Scientist: The target is a STAS domain-containing protein from Amycolatopsis magusensis: MDFSVHRPGPPLSVRTTLLGDEIGLLAPTGDIDMATAPLLAAAFADLRKEHAPRAVVVELAGVNFLGSAGLSCLANVRADTELALSRLTHAVRRALEVGGLREYFPCYDTTEEARDGLRQRLSASVDRSA

The starting binder is a nanobody of 122 residues: QVQLVESGGGSVQPGGSLRLSCVVSGYSIRRLIMGWFRQVPGKGLEWVSGIRGDTGDTYYADSVKGRFTISQDNAKNTVYLQMNSLKPEDTAMYYCAAIERNLETNIYHMYWGKGTQVTVSS

Where do they meet?

Colleague: Every structure and binding outcome here is computed, and nothing is measured. Numbering runs sequentially along each chain, without an antibody scheme. The site combines a target strand around V14 to T16 with a helical face carrying L39, A43, D46 and E50. The binder's CDR3 loop pairs with that strand and covers target L39, while binder R52 and R101 form salt bridges to the helix. Framework residues, including F37 and W112, rest against target A35.

Scientist: Binder L32, in CDR1, has no lasting contact with the target. Does L32A sacrifice binding strength?

Colleague: No, predicted strength improves, and this variant becomes the parent sequence, the one on which replacements build. A32 also stays clear, but binder I33 now meets target A42, and binder I99 reaches target P38 and A42. Removing bulk may let the neighbouring loops settle against the helix.

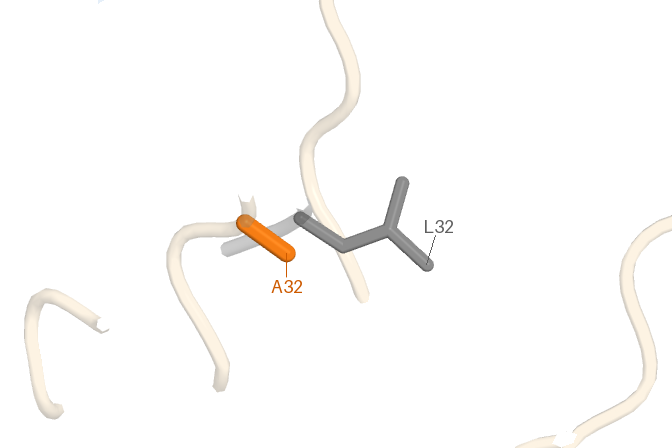
Binder L32A has no target residue near enough to draw; close-ups show the old side chain in gray, the new in orange and target residues in blue. Here and below, any dashes link polar atoms that lie close in one sampled model; the text goes by what most predictions agree on, which may be fewer bonds.

Scientist: So binder I33 in CDR1 leans on target A42. Can I33V be regarded as beneficial for engaging the target?

Colleague: Yes, it is predicted to be beneficial, and it is kept. Valine retains the branched shape with one carbon fewer and only grazes target A42. It may fit more comfortably, though the contacts alone do not explain the gain.

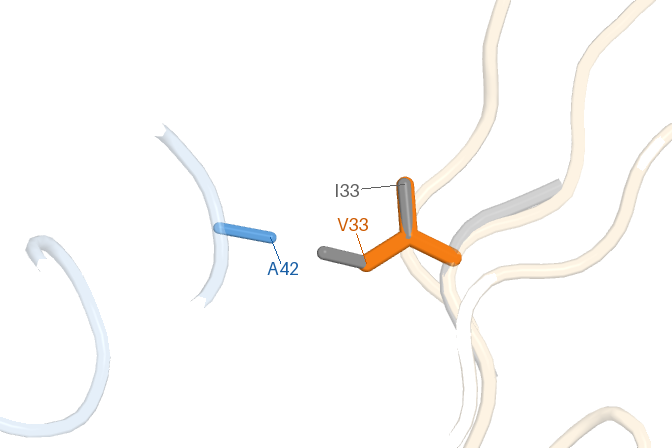
Binder I33V beside target A42.

Scientist: Binder R52, in CDR2, forms a salt bridge with target D46 but lies near the like charge of target K49. Is the R52N variant worse at binding than the parent sequence?

Colleague: Yes, it is predicted to be far worse, so arginine stays. The variant cannot be placed reliably on the target. Asparagine is short and neutral, and losing the salt bridge probably outweighs any relief from repulsion.

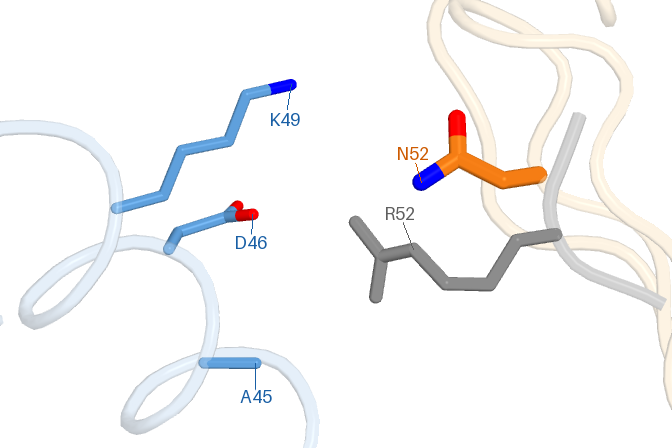
Binder R52N with target A45, D46 and K49.

Scientist: Binder Y108 in CDR3 pairs its backbone with target V14, hydrogen bonds to target D46, and nestles against those residues and target T16, L39 and A43. Which binds more tightly, the Y108I variant or the parent sequence?

Colleague: The parent sequence, by a wide predicted margin. No dependable bound arrangement emerges for the variant. Isoleucine is hydrophobic but lacks the ring and hydroxyl that likely let tyrosine span strand and helix.

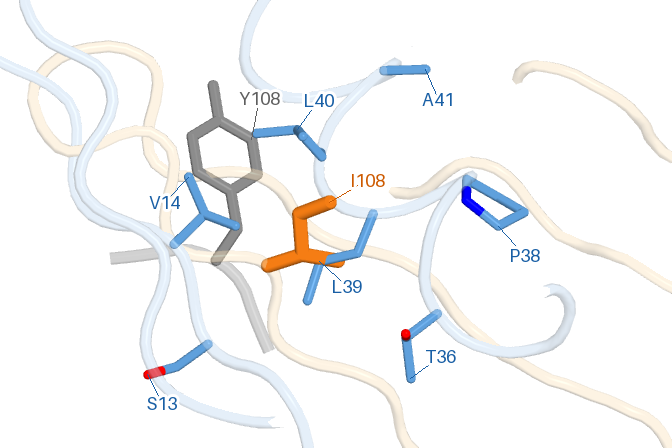
Binder Y108I, laid onto the earlier design's pose, with target residues including S13, V14, P38 and L39.

Scientist: Binder V33 grazes target A42, and binder D57 in CDR2 has no stable partner. Is the V33I/D57T variant predicted to bind more strongly?

Colleague: No, it appears to bind more weakly, and neither replacement is kept. I33 regains its fuller contact with target A42, while T57 makes none that lasts. Undoing the favorable I33V could account for the decline, so the effect of D57T is unclear.

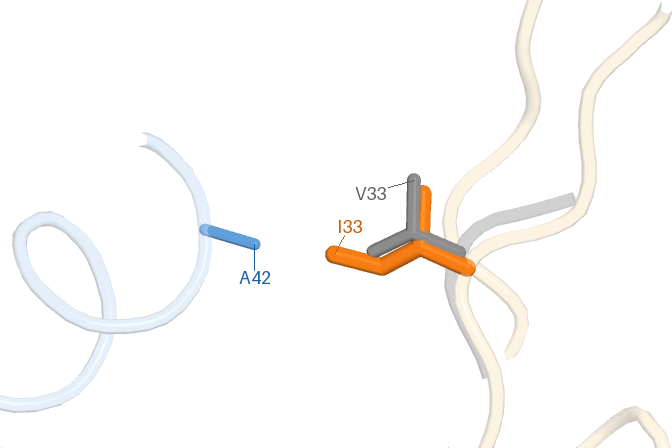
Binder V33I next to target A42.

Scientist: Binder G56 in CDR2 makes no regular contact, while M110 in CDR3 lies against target A35 and L39. Does G56R/M110Q sacrifice binding strength?

Colleague: No, computed strength improves, and both join the parent sequence. Q110 still touches target L39 and hydrogen bonds to the backbone of target A35. R56 finds no steady partner, and binder V33 sits more firmly on target A42. Glutamine plausibly suits a spot offering both a greasy side chain and polar backbone, but neither replacement can be credited separately.

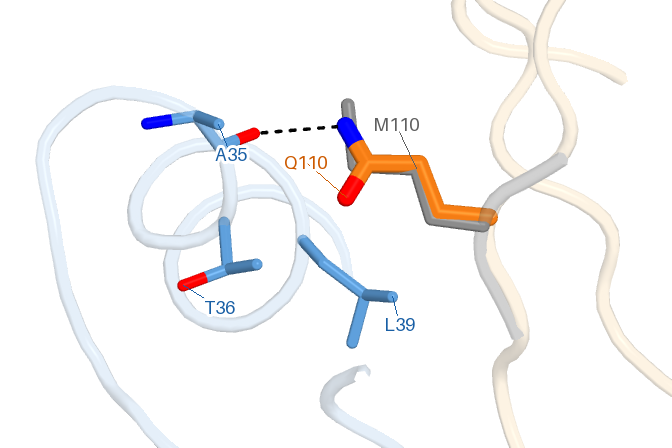
Binder M110Q with target A35, T36 and L39.

Scientist: Binder H109, in CDR3, just brushes target S13 and L39. Can H109Y be regarded as beneficial?

Colleague: No, it is predicted to be strongly detrimental, and histidine remains. Y109 does settle against target S13, so the contacts leave the loss unexplained. Perhaps the larger ring disturbs its binder neighbours, Y108 and Q110.

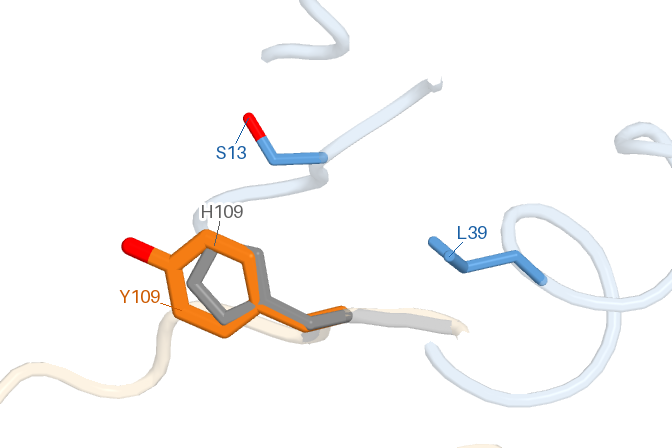
Binder H109Y with target S13 and L39.

Scientist: Binder E100, also in CDR3, has no consistent contact with the target. Is the E100I variant worse at binding than the parent sequence?

Colleague: No, it is predicted to be better, and it carries forward. I100 has no such contact either, so the effect seems indirect. Removing a negative charge may ease the approach to an acidic helix, or the branched side chain may steady the loop.

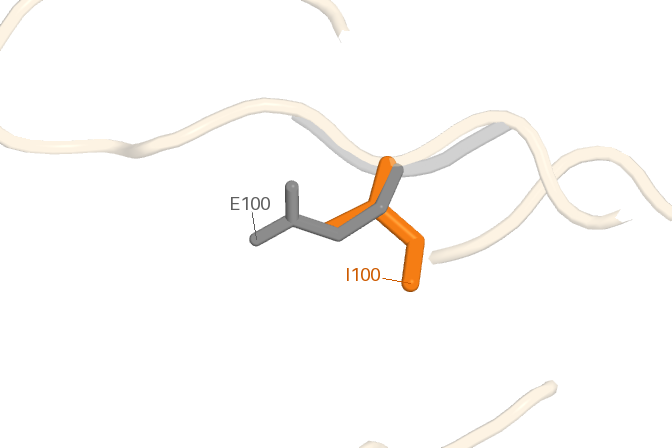
Binder E100I, with no target residue close enough to show.

Scientist: Binder N106 in CDR3 shares a backbone hydrogen bond with target T16. Compare N106G with the parent sequence: which binds more tightly?

Colleague: The parent sequence does in the predictions, so it stands. G106 only skims target V14 and T16, and the hydrogen bond disappears, although binder F37 gains contact with target P38. Glycine has the backbone atoms for that bond, but its flexibility probably loosens the pairing.

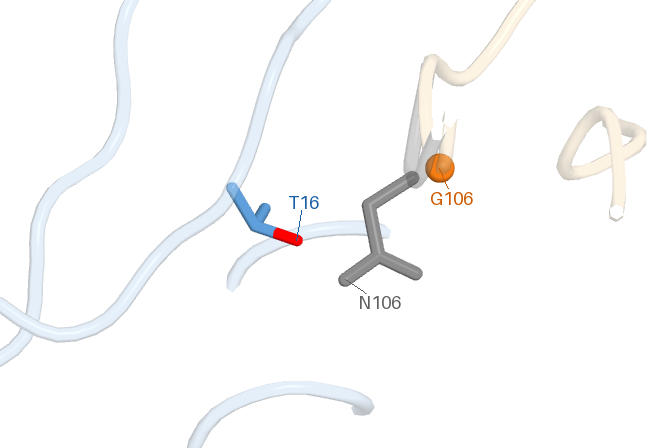
Binder N106G beside target T16.

Scientist: Binder R52 still pairs with target D46. Is the R52P variant predicted to bind more strongly?

Colleague: No, it appears to bind much more weakly and is dropped. P52 holds no contact, and binder V33 loses its seat on target A42. Proline cannot supply the charge and may also strain the CDR2 backbone.

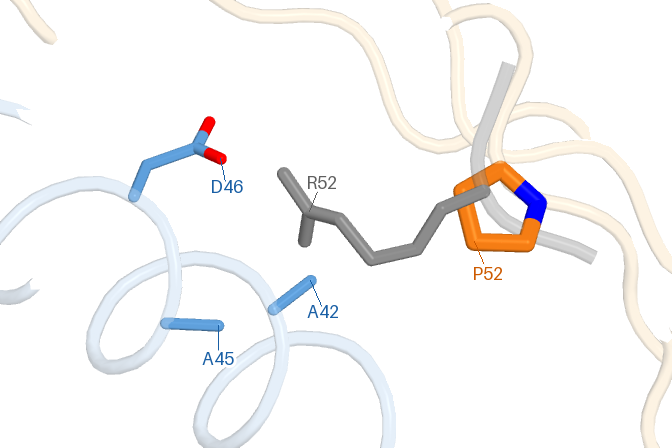
Binder R52P with target A42, A45 and D46.

Scientist: Does R52S, putting a small polar side chain in place of that salt-bridging arginine, sacrifice binding strength?

Colleague: Yes, a great deal of predicted strength is lost, and the parent sequence is unchanged. S52 does not stay in touch with the target. Its hydroxyl is uncharged and probably too far from target D46 to substitute.

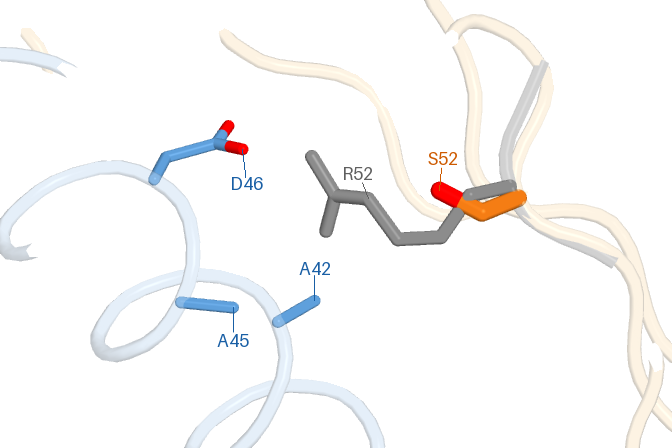
Binder R52S near target A42, A45 and D46.

Scientist: Binder R101 in CDR3 forms a salt bridge with target E50. Can R101H be regarded as beneficial for engagement?

Colleague: No, it is modelled as detrimental and is not kept. H101 has no lasting partner. Binder F37 picks up target P38, but binder V33 and Y108 lose their packing against target A42 and V14, respectively. Histidine is shorter and mostly neutral, so losing the bridge may let the binder shift.

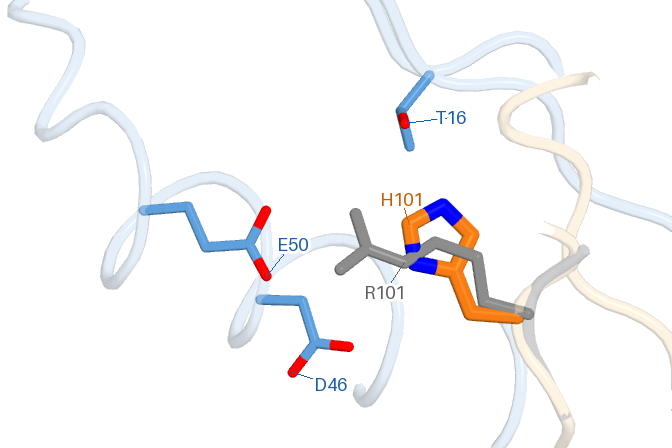
Binder R101H with target T16, D46 and E50.

Scientist: R52Y swaps the binder's charged partner for target D46 for an aromatic residue. Is this variant worse at binding than the parent sequence?

Colleague: Yes, far worse by prediction, so it is set aside. Y52 lies against target A42 and A45, but touching these alanines apparently cannot make up for the salt bridge.

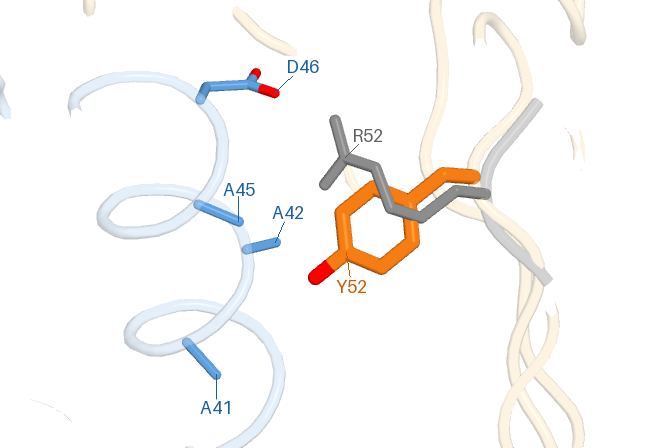
Binder R52Y with target A41, A42, A45 and D46.

Scientist: Binder D54 in CDR2 forms a salt bridge with target K49, yet sits near the like charge of target D46. Which binds more tightly, D54T or the parent sequence?

Colleague: The parent sequence is expected to, and aspartate stays. T54 has neither interaction, which suggests that the attraction is worth more than the repulsion costs.

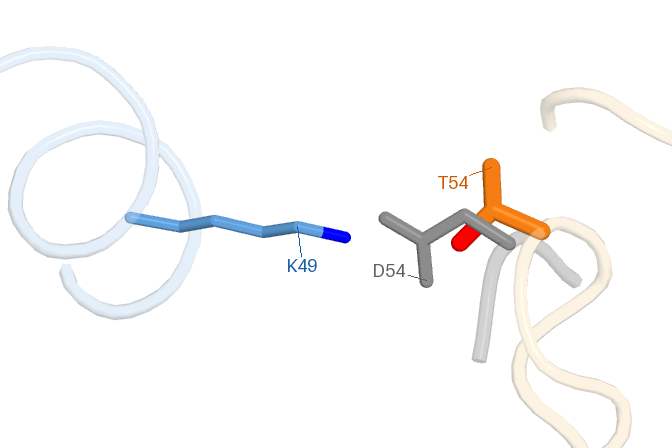
Binder D54T beside target K49.

Scientist: R52F puts a nonpolar ring where the binder's arginine bridges to target D46. Is this variant predicted to bind more strongly?

Colleague: No, it appears to bind far more weakly and is discarded. Its position on the target is uncertain. As with the other replacements here, the likely cause is the missing long, positive side chain.

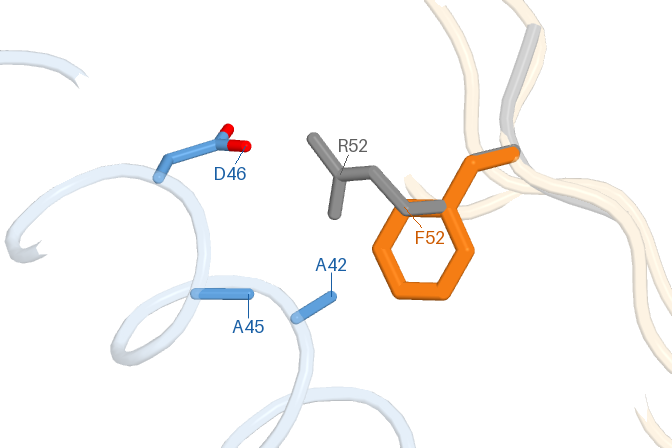
Binder R52F, laid onto the earlier design's pose, with target A42, A45 and D46.

Scientist: Which design comes out best overall?

Colleague: The one carrying L32A/I33V/G56R/E100I/M110Q. It is predicted to bind far better than the start, with a confidently modelled interface. Its sequence is: QVQLVESGGGSVQPGGSLRLSCVVSGYSIRRAVMGWFRQVPGKGLEWVSGIRGDTRDTYYADSVKGRFTISQDNAKNTVYLQMNSLKPEDTAMYYCAAIIRNLETNIYHQYWGKGTQVTVSS

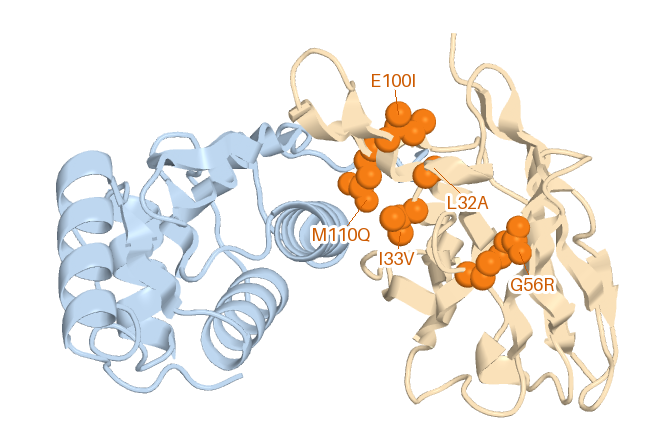
The whole final complex, with the target in pale blue, the binder in pale orange and side chains that differ from the start as orange spheres.

Scientist: What does this target want from a binder?

Colleague: The predictions favor complementary charges along the helix: binder R52 for target D46, binder R101 for target E50, and binder D54 for target K49. At the target strand, they favor backbone pairing through binder N106 and Y108, with the tyrosine reaching across to the helix.

Around target A35, P38, L39 and A42, the best design offers nonpolar V33, F37, I99 and W112. Its Q110 adds a hydrogen bond, though that replacement is favored only as part of a pair with G56R. Binder positions without direct contact matter too, with alanine preferred to leucine at 32 and isoleucine to glutamate at 100.

The predictions argue against neutral replacements at the binder's salt bridges, above all at 52, and against glycine at 106, isoleucine at 108 and tyrosine at 109. Extra contact alone, as with binder I33 or Y109, does not ensure stronger predicted binding.